Interviewer: The target is a CBS domain-containing protein from Chloroflexota: MLVKDRMTPNPVTITTDTSLKEALELVRSKSFRHLPVLDEDGKLAGIVTEKSLVYASPTSATSLSVFEVDYILSRTKIGQVIQGEIITVGPDLPIEEAARVMVDHRIGCLPVVEGDELVGIISDTDIFRVLVEGLGGGHPSLRITVVIPEEVGSLARVTRCIADQGANIHSMGMFWGERPQDRVVAFRLEGVERETVMQALEADGFQVTGVWEPDDR

The starting nanobody, numbered sequentially, is: QVQLVESGGGVVQAGGSLRLSCAASGSISRVEGMAWYRQAPGNVRRLVAAISTSGDRTNYEDSVRGRFTISRDNAENTVSLQMNSLKPEDTAIYYCNVEYKKRGASYNIISWGQGTQVTVSS

Structure prediction before any mutation:
Amino acid sequence: MLVKDRMTPNPVTITTDTSLKEALELVRSKSFRHLPVLDEDGKLAGIVTEKSLVYASPTSATSLSVFEVDYILSRTKIGQVIQGEIITVGPDLPIEEAARVMVDHRIGCLPVVEGDELVGIISDTDIFRVLVEGLGGGHPSLRITVVIPEEVGSLARVTRCIADQGANIHSMGMFWGERPQDRVVAFRLEGVERETVMQALEADGFQVTGVWEPDDR
Amino acid sequence: QVQLVESGGGVVQAGGSLRLSCAASGSISRVEGMAWYRQAPGNVRRLVAAISTSGDRTNYEDSVRGRFTISRDNAENTVSLQMNSLKPEDTAIYYCNVEYKKRGASYNIISWGQGTQVTVSS
């Protein structure tokens, strides 16, 4: 899963001649949370959000009348107020690396640039969709959490144990455990009752630390 | 930590010349495209000249073509703008704009310099 597989290709953009008022209207639409800003030659010059636009606008100043604010917003162009660095990624970056960039820099969106060209935008929502897909969020299945040793062959052994019960692994994720010798695996399973798979895993020496189903009450 | 240091601005008479320079310093694994923009009071920041990563492609705003020359020195991570036959309408704050990758990073950064004032007197 690469950035290009999950990004919005050819995103909606604004120009340096777009007014603050127009840009605010666009970002407040549910369809445009992040807007790349292009210069006259189509090069990426900035990226704006509602937060950055509000911060750049006179509405952060309490001394202005409603009419003065509206006039200023209509006349001020994005190219007059764009500031700051833009963090970009390439289309071939793995999706989890893009997610790490978002976390490390506390940003919810990355322009995707190939050569000198803006080719897409990837957002935290796109990352969340990957998480939902990869871990089976919303799928009606048995969720089981298993601790396995951090050693070669552990995943093969735990998945063999599950397969021997006739269970299908719909989705899974692998995480660090609390101890460095442990890994934690979350499985979404089909075709097995929880007691059957729990007993088999525990009999093979694996610790089950969590079990959940959509109807758990 | 990467810094862009601009120099070479100032006051000059119409018809004169200035050379702007912008050096990118710090922990940089590579510099990609480099450009100069300008912003006159009350106007948008507009592209003046751009130079590709390899240096083999340049682009100029129509009003400066033939008068301005962009160049780069990849050994020093420096972009320069030679400005000849300056006119009063060239008066603006000039900003370098650099795309680069920090050493060890999986992403690029597009950064602006702090700007250097160019004033052309009639």

Designer: Every structure and binding effect here is computed, not measured.

Interviewer: What do Y100->T and I109->L do in CDR3?

Designer: Y100 grazes target E85, and I109 rests against it. The variant is predicted to bind worse. T100 has no stable contact and L109 shifts to target I87, so losing contact with E85 may matter.

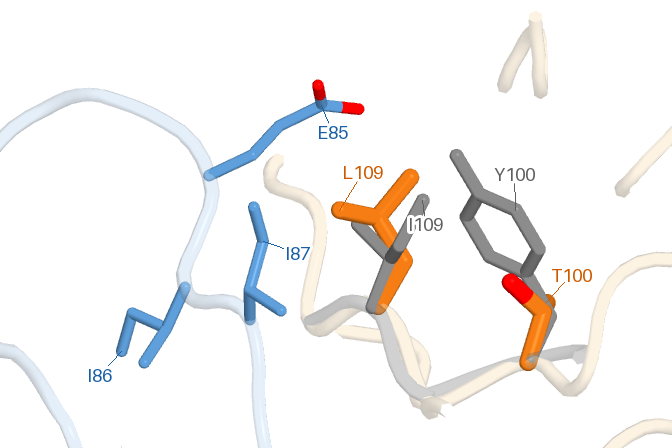
I109->L and Y100->T near target E85, I86 and I87, with old side chains gray, new ones orange and target residues blue. Throughout, dashed lines are the polar contacts of just the one model drawn; only those that persist from model to model count as bonds in the text.

Interviewer: And Y107->V with S111->H?

Designer: Y107 lies against target I87, V101 and H105, hydrogen-bonding to the histidine; S111 hydrogen-bonds to target E85. The calculation strongly disfavors the pair. No reliable pose emerges, though valine plausibly cannot span tyrosine's patch.

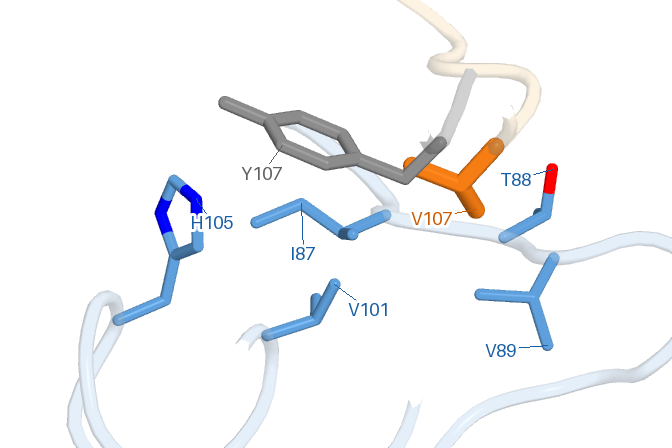
Y107->V overlaid on the baseline pose, near target I87, V101 and H105.

Interviewer: What about G33->V in CDR1 with S106->D in CDR3?

Designer: G33 brushes target D116, and S106 skims target L93, E97 and V101. Predicted binding diminishes. D106 forms a salt bridge with target R100 but sits near negative E97, which may offset it. Binder R46 also loses its salt bridge to target E40.

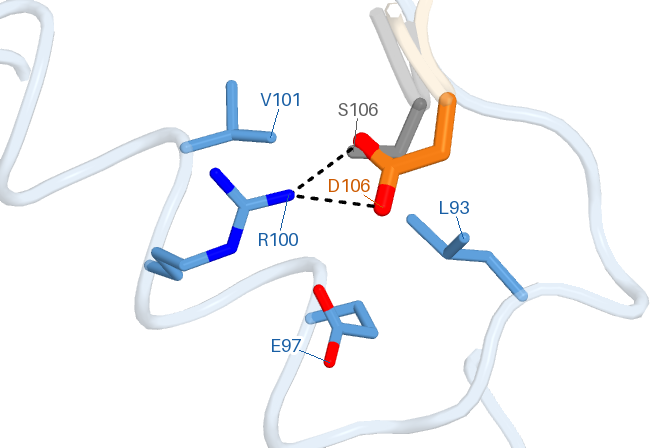
S106->D beside target L93, E97, R100 and V101.

Interviewer: How about N108->M with I110->F?

Designer: Their backbones hydrogen-bond to target T88 and I86, respectively, and I110 nestles against both. The variant is predicted to bind far worse. Its pose is uncertain; bulkier side chains might disrupt this strand pairing.

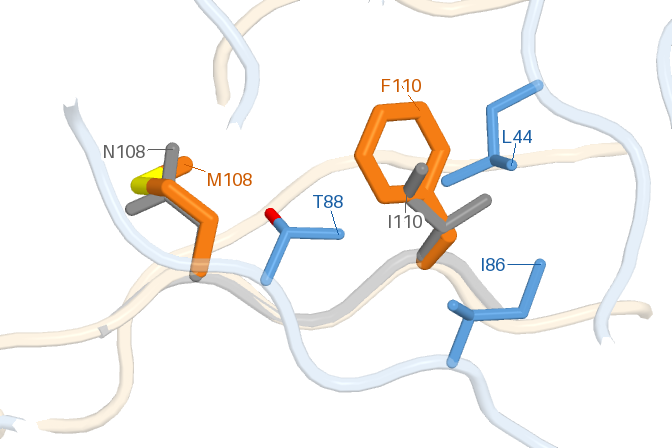
I110->F and N108->M near target L44, I86 and T88.

Interviewer: And S106->I with S111->N?

Designer: S106 only skims the target, while S111 hydrogen-bonds to target E85. These substitutions are predicted to boost binding and become the baseline. I106 packs against target L93, E97 and V101, probably covering more nonpolar surface. N111 touches E85 without the hydrogen bond, and binder T53 gains one to target D116. Neither substitution is isolated.

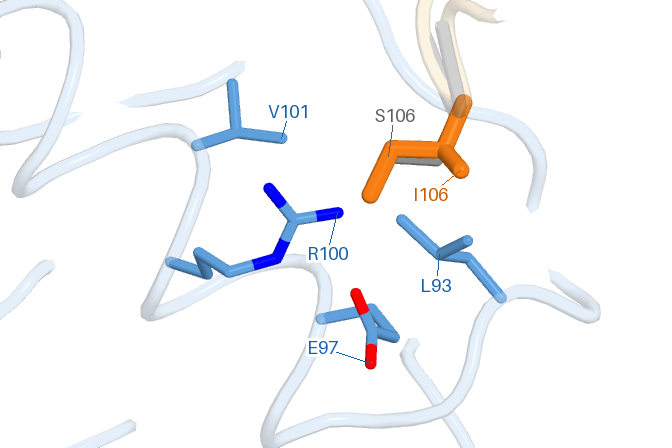
S106->I beside target L93, E97, R100 and V101.

Interviewer: What happens with I106->M and Y107->F?

Designer: I106 covers target L93, E97 and V101, and Y107 hydrogen-bonds to target H105. Binding is predicted to diminish sharply. F107 keeps the ring's packing but lacks the hydroxyl for that bond, and M106 retains only L93. Either loss could contribute.

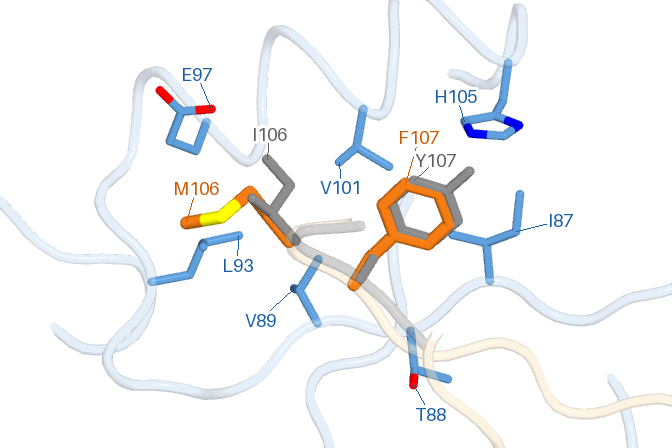
Y107->F and I106->M near target L93, V101 and H105.

Interviewer: And E99->D with I106->P?

Designer: In CDR3, E99 sits near the similarly negative target D116, while I106 covers the patch around target L93. The calculation favors this variant, making it the baseline. The shorter D99 has no steady contact, perhaps easing repulsion. P106 only grazes target V89, L93 and V101, but may stiffen the loop.

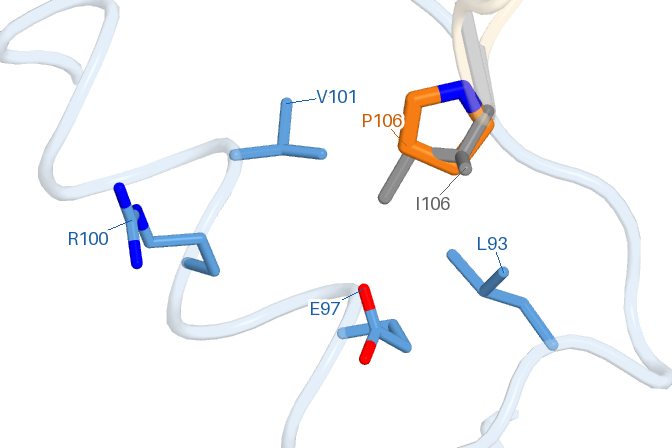
I106->P beside target L93, E97, R100 and V101.

Interviewer: What of D99->F with I109->A?

Designer: D99 has no lasting target contact, and I109 leans on target E85. Predicted binding is much worse. Without a dependable pose the cause is unclear, though alanine offers little packing surface.

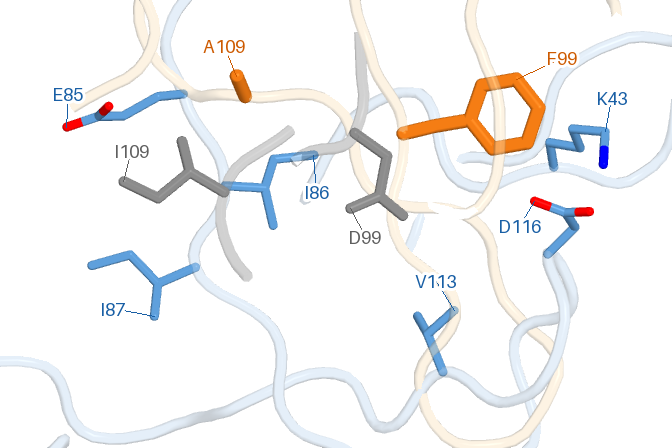
D99->F and I109->A overlaid on the baseline pose, near target E85 and D116.

Interviewer: And G33->E with N59->L?

Designer: G33's backbone now hydrogen-bonds to target D116, and N59 in CDR2 hydrogen-bonds to target D41. The pair is heavily disfavored by the calculation. E33 makes a salt bridge with target K43 but brings negative charge near D116, which loses its bonds to binder T53. L59 touches D41 without bonding. The disturbed polar network probably outweighs the bridge.

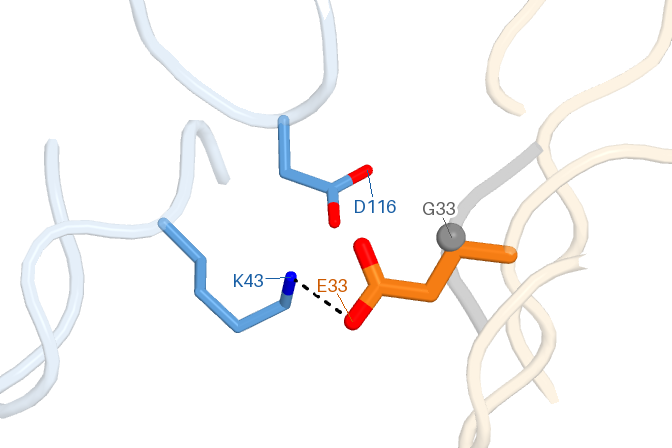
G33->E beside target K43 and D116.

Interviewer: How do P106->L and N108->Y fare?

Designer: P106 lightly touches target V89, L93 and V101; N108 pairs backbones with target T88. They are predicted to diminish binding greatly. Y108 keeps that pairing and L106 meets target E97, but binder V44, R46 and T53 lose contacts, suggesting the nanobody sits differently.

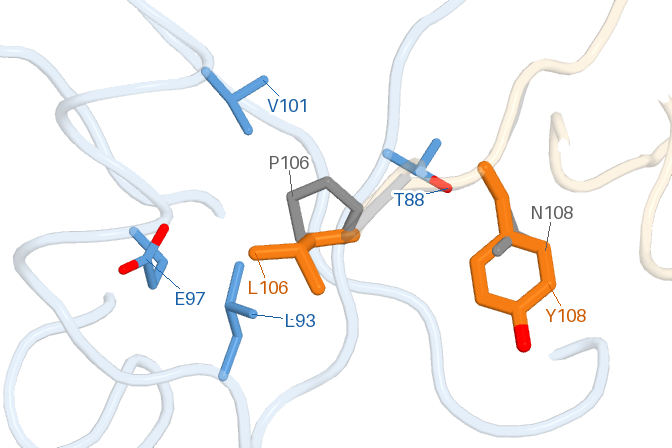
N108->Y and P106->L near target T88, L93, E97 and V101.

Interviewer: And N59->K with P106->Y?

Designer: N59 hydrogen-bonds to target D41, and P106 brushes the patch around target L93. This variant is predicted to bind far worse. Y106 reaches L93, but K59 touches D41 with neither a hydrogen bond nor a salt bridge, and binder T53 releases target D116. Opposite charge apparently needs suitable geometry too.

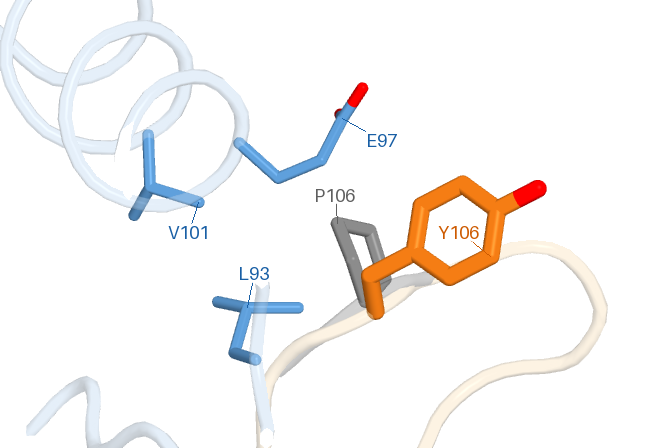
P106->Y beside target L93, E97 and V101.

Interviewer: What about T53->S with N111->S?

Designer: T53 in CDR2 holds target D116 through backbone and side chain, and N111 contacts target E85. The calculation disfavors the change. S111 regains its hydrogen bond to E85, and binder R57 forms a salt bridge with D116, but S53 loses steady contact. Threonine's methyl may help orient its hydroxyl.

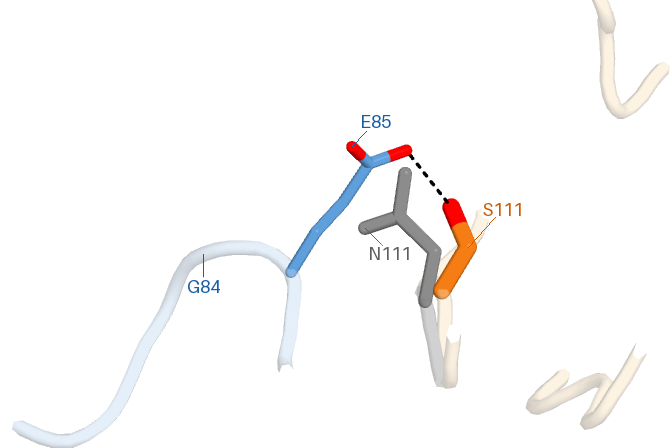
N111->S beside target G84 and E85.

Interviewer: And S52->K with R57->K in CDR2?

Designer: S52 grazes target D116, and R57 forms a salt bridge with target D41. The variant is predicted to bind worse. K52 pairs with D116 but approaches positive target K43, while K57 loses contact and binder T53 loses its D116 bonds. The new bridge seemingly cannot compensate.

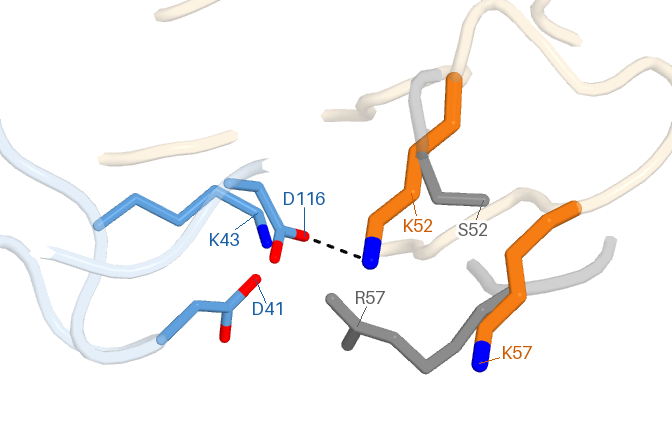
S52->K and R57->K near target D41, K43 and D116.

Interviewer: What follows from N108->E with N111->D?

Designer: N108 bonds to target T88's backbone, and N111 rests on target E85. Predicted binding diminishes steeply. No trustworthy pose results, but repulsion between D111 and E85 is plausible.

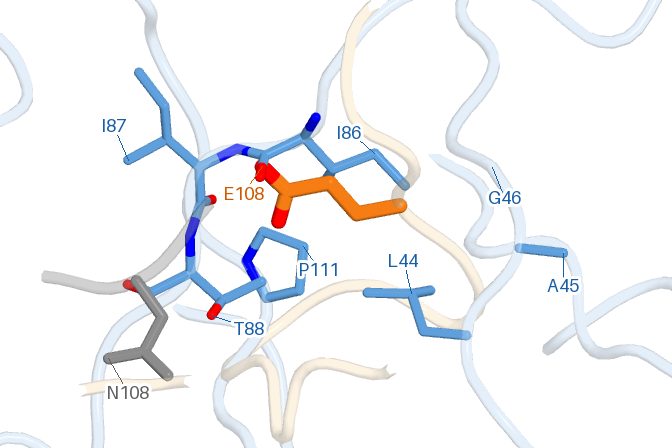
N108->E overlaid on the baseline pose, near target I86, I87 and T88.

Interviewer: And E32->K with Y107->Q?

Designer: E32 in CDR1 brushes target D116; Y107 contacts target I87, V101 and H105. The calculation strongly disfavors them. Q107 keeps those contacts, including the H105 hydrogen bond, though it lacks the ring's broad surface. K32 grazes target G115, and binder T53 loses D116, so either substitution could be responsible.

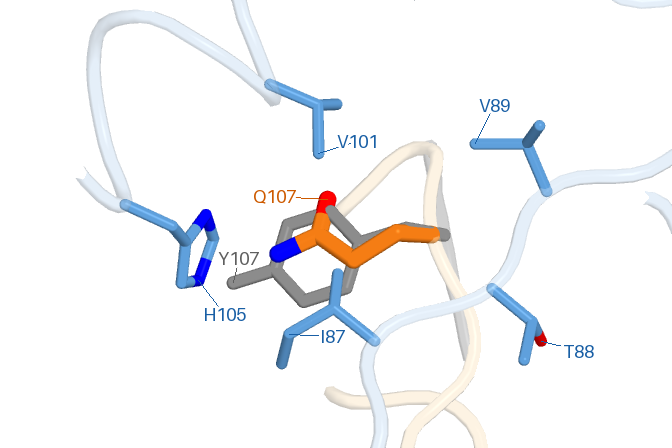
Y107->Q near target I87, V101 and H105.

Interviewer: What about G33->L with S52->D?

Designer: G33's backbone bonds to target D116, which S52 lightly touches. The variant is predicted to bind much worse. It docks differently, with L33 against target I72 and D52 near negative target E68. Added bulk and charge beside D116 may spoil the original fit.

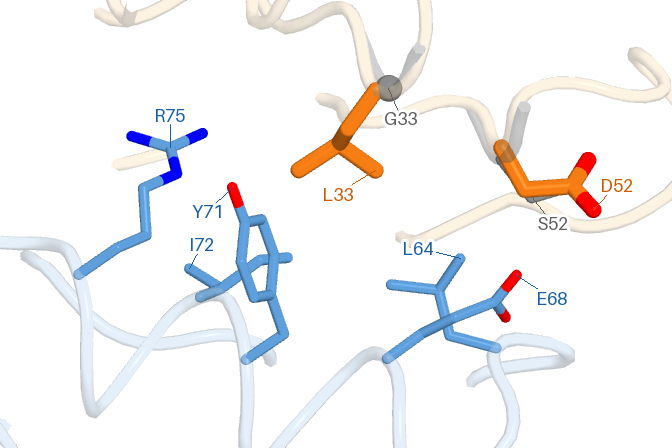
G33->L and S52->D near target E68 and I72, with the old binder overlaid on the new pose.

Interviewer: Which design is best overall?

Designer: The baseline carrying E99->D, S106->P and S111->N has a confident modelled interface and is predicted to bind far better than the start: QVQLVESGGGVVQAGGSLRLSCAASGSISRVEGMAWYRQAPGNVRRLVAAISTSGDRTNYEDSVRGRFTISRDNAENTVSLQMNSLKPEDTAIYYCNVDYKKRGAPYNIINWGQGTQVTVSS

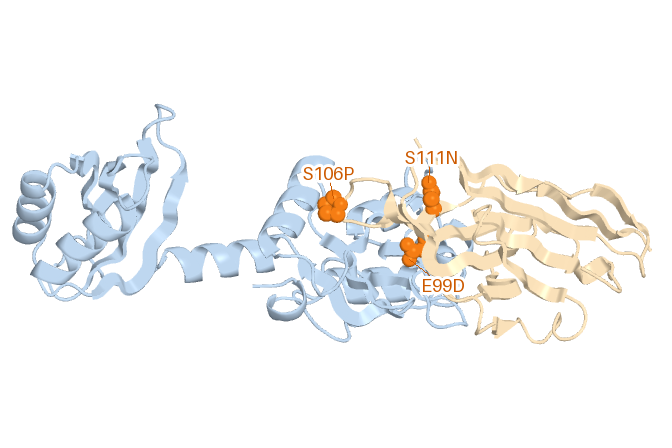
The final complex, target pale blue and binder pale orange, with side chains differing from the start as orange spheres.

Interviewer: What does this target want from a binder?

Designer: The predictions favor a CDR3 whose N108 and I110 pair backbones with target T88 and I86, with I109 and neutral N111 against target E85. Tyrosine at binder 107 supplies both a ring and a hydrogen bond for target I87, V101 and H105. Proline or isoleucine at 106 and a short aspartate at 99 appear in favored variants.

Target D116 suits the binder's tiny G33 and hydroxyl-bearing T53, while target D41 suits R57 and N59. In the framework, Y37 hydrogen-bonds to target D39, V44 and R45 meet target G79, and R46 forms salt bridges with target D17 and E40, though no variant tests these positions.

The calculations argue against bulk at binder 33, 108 or 110, added negative charge near target D116, E85 or E97, and new salt bridges that cost existing bonds. Because every variant pairs two substitutions, these single-position preferences remain inferences.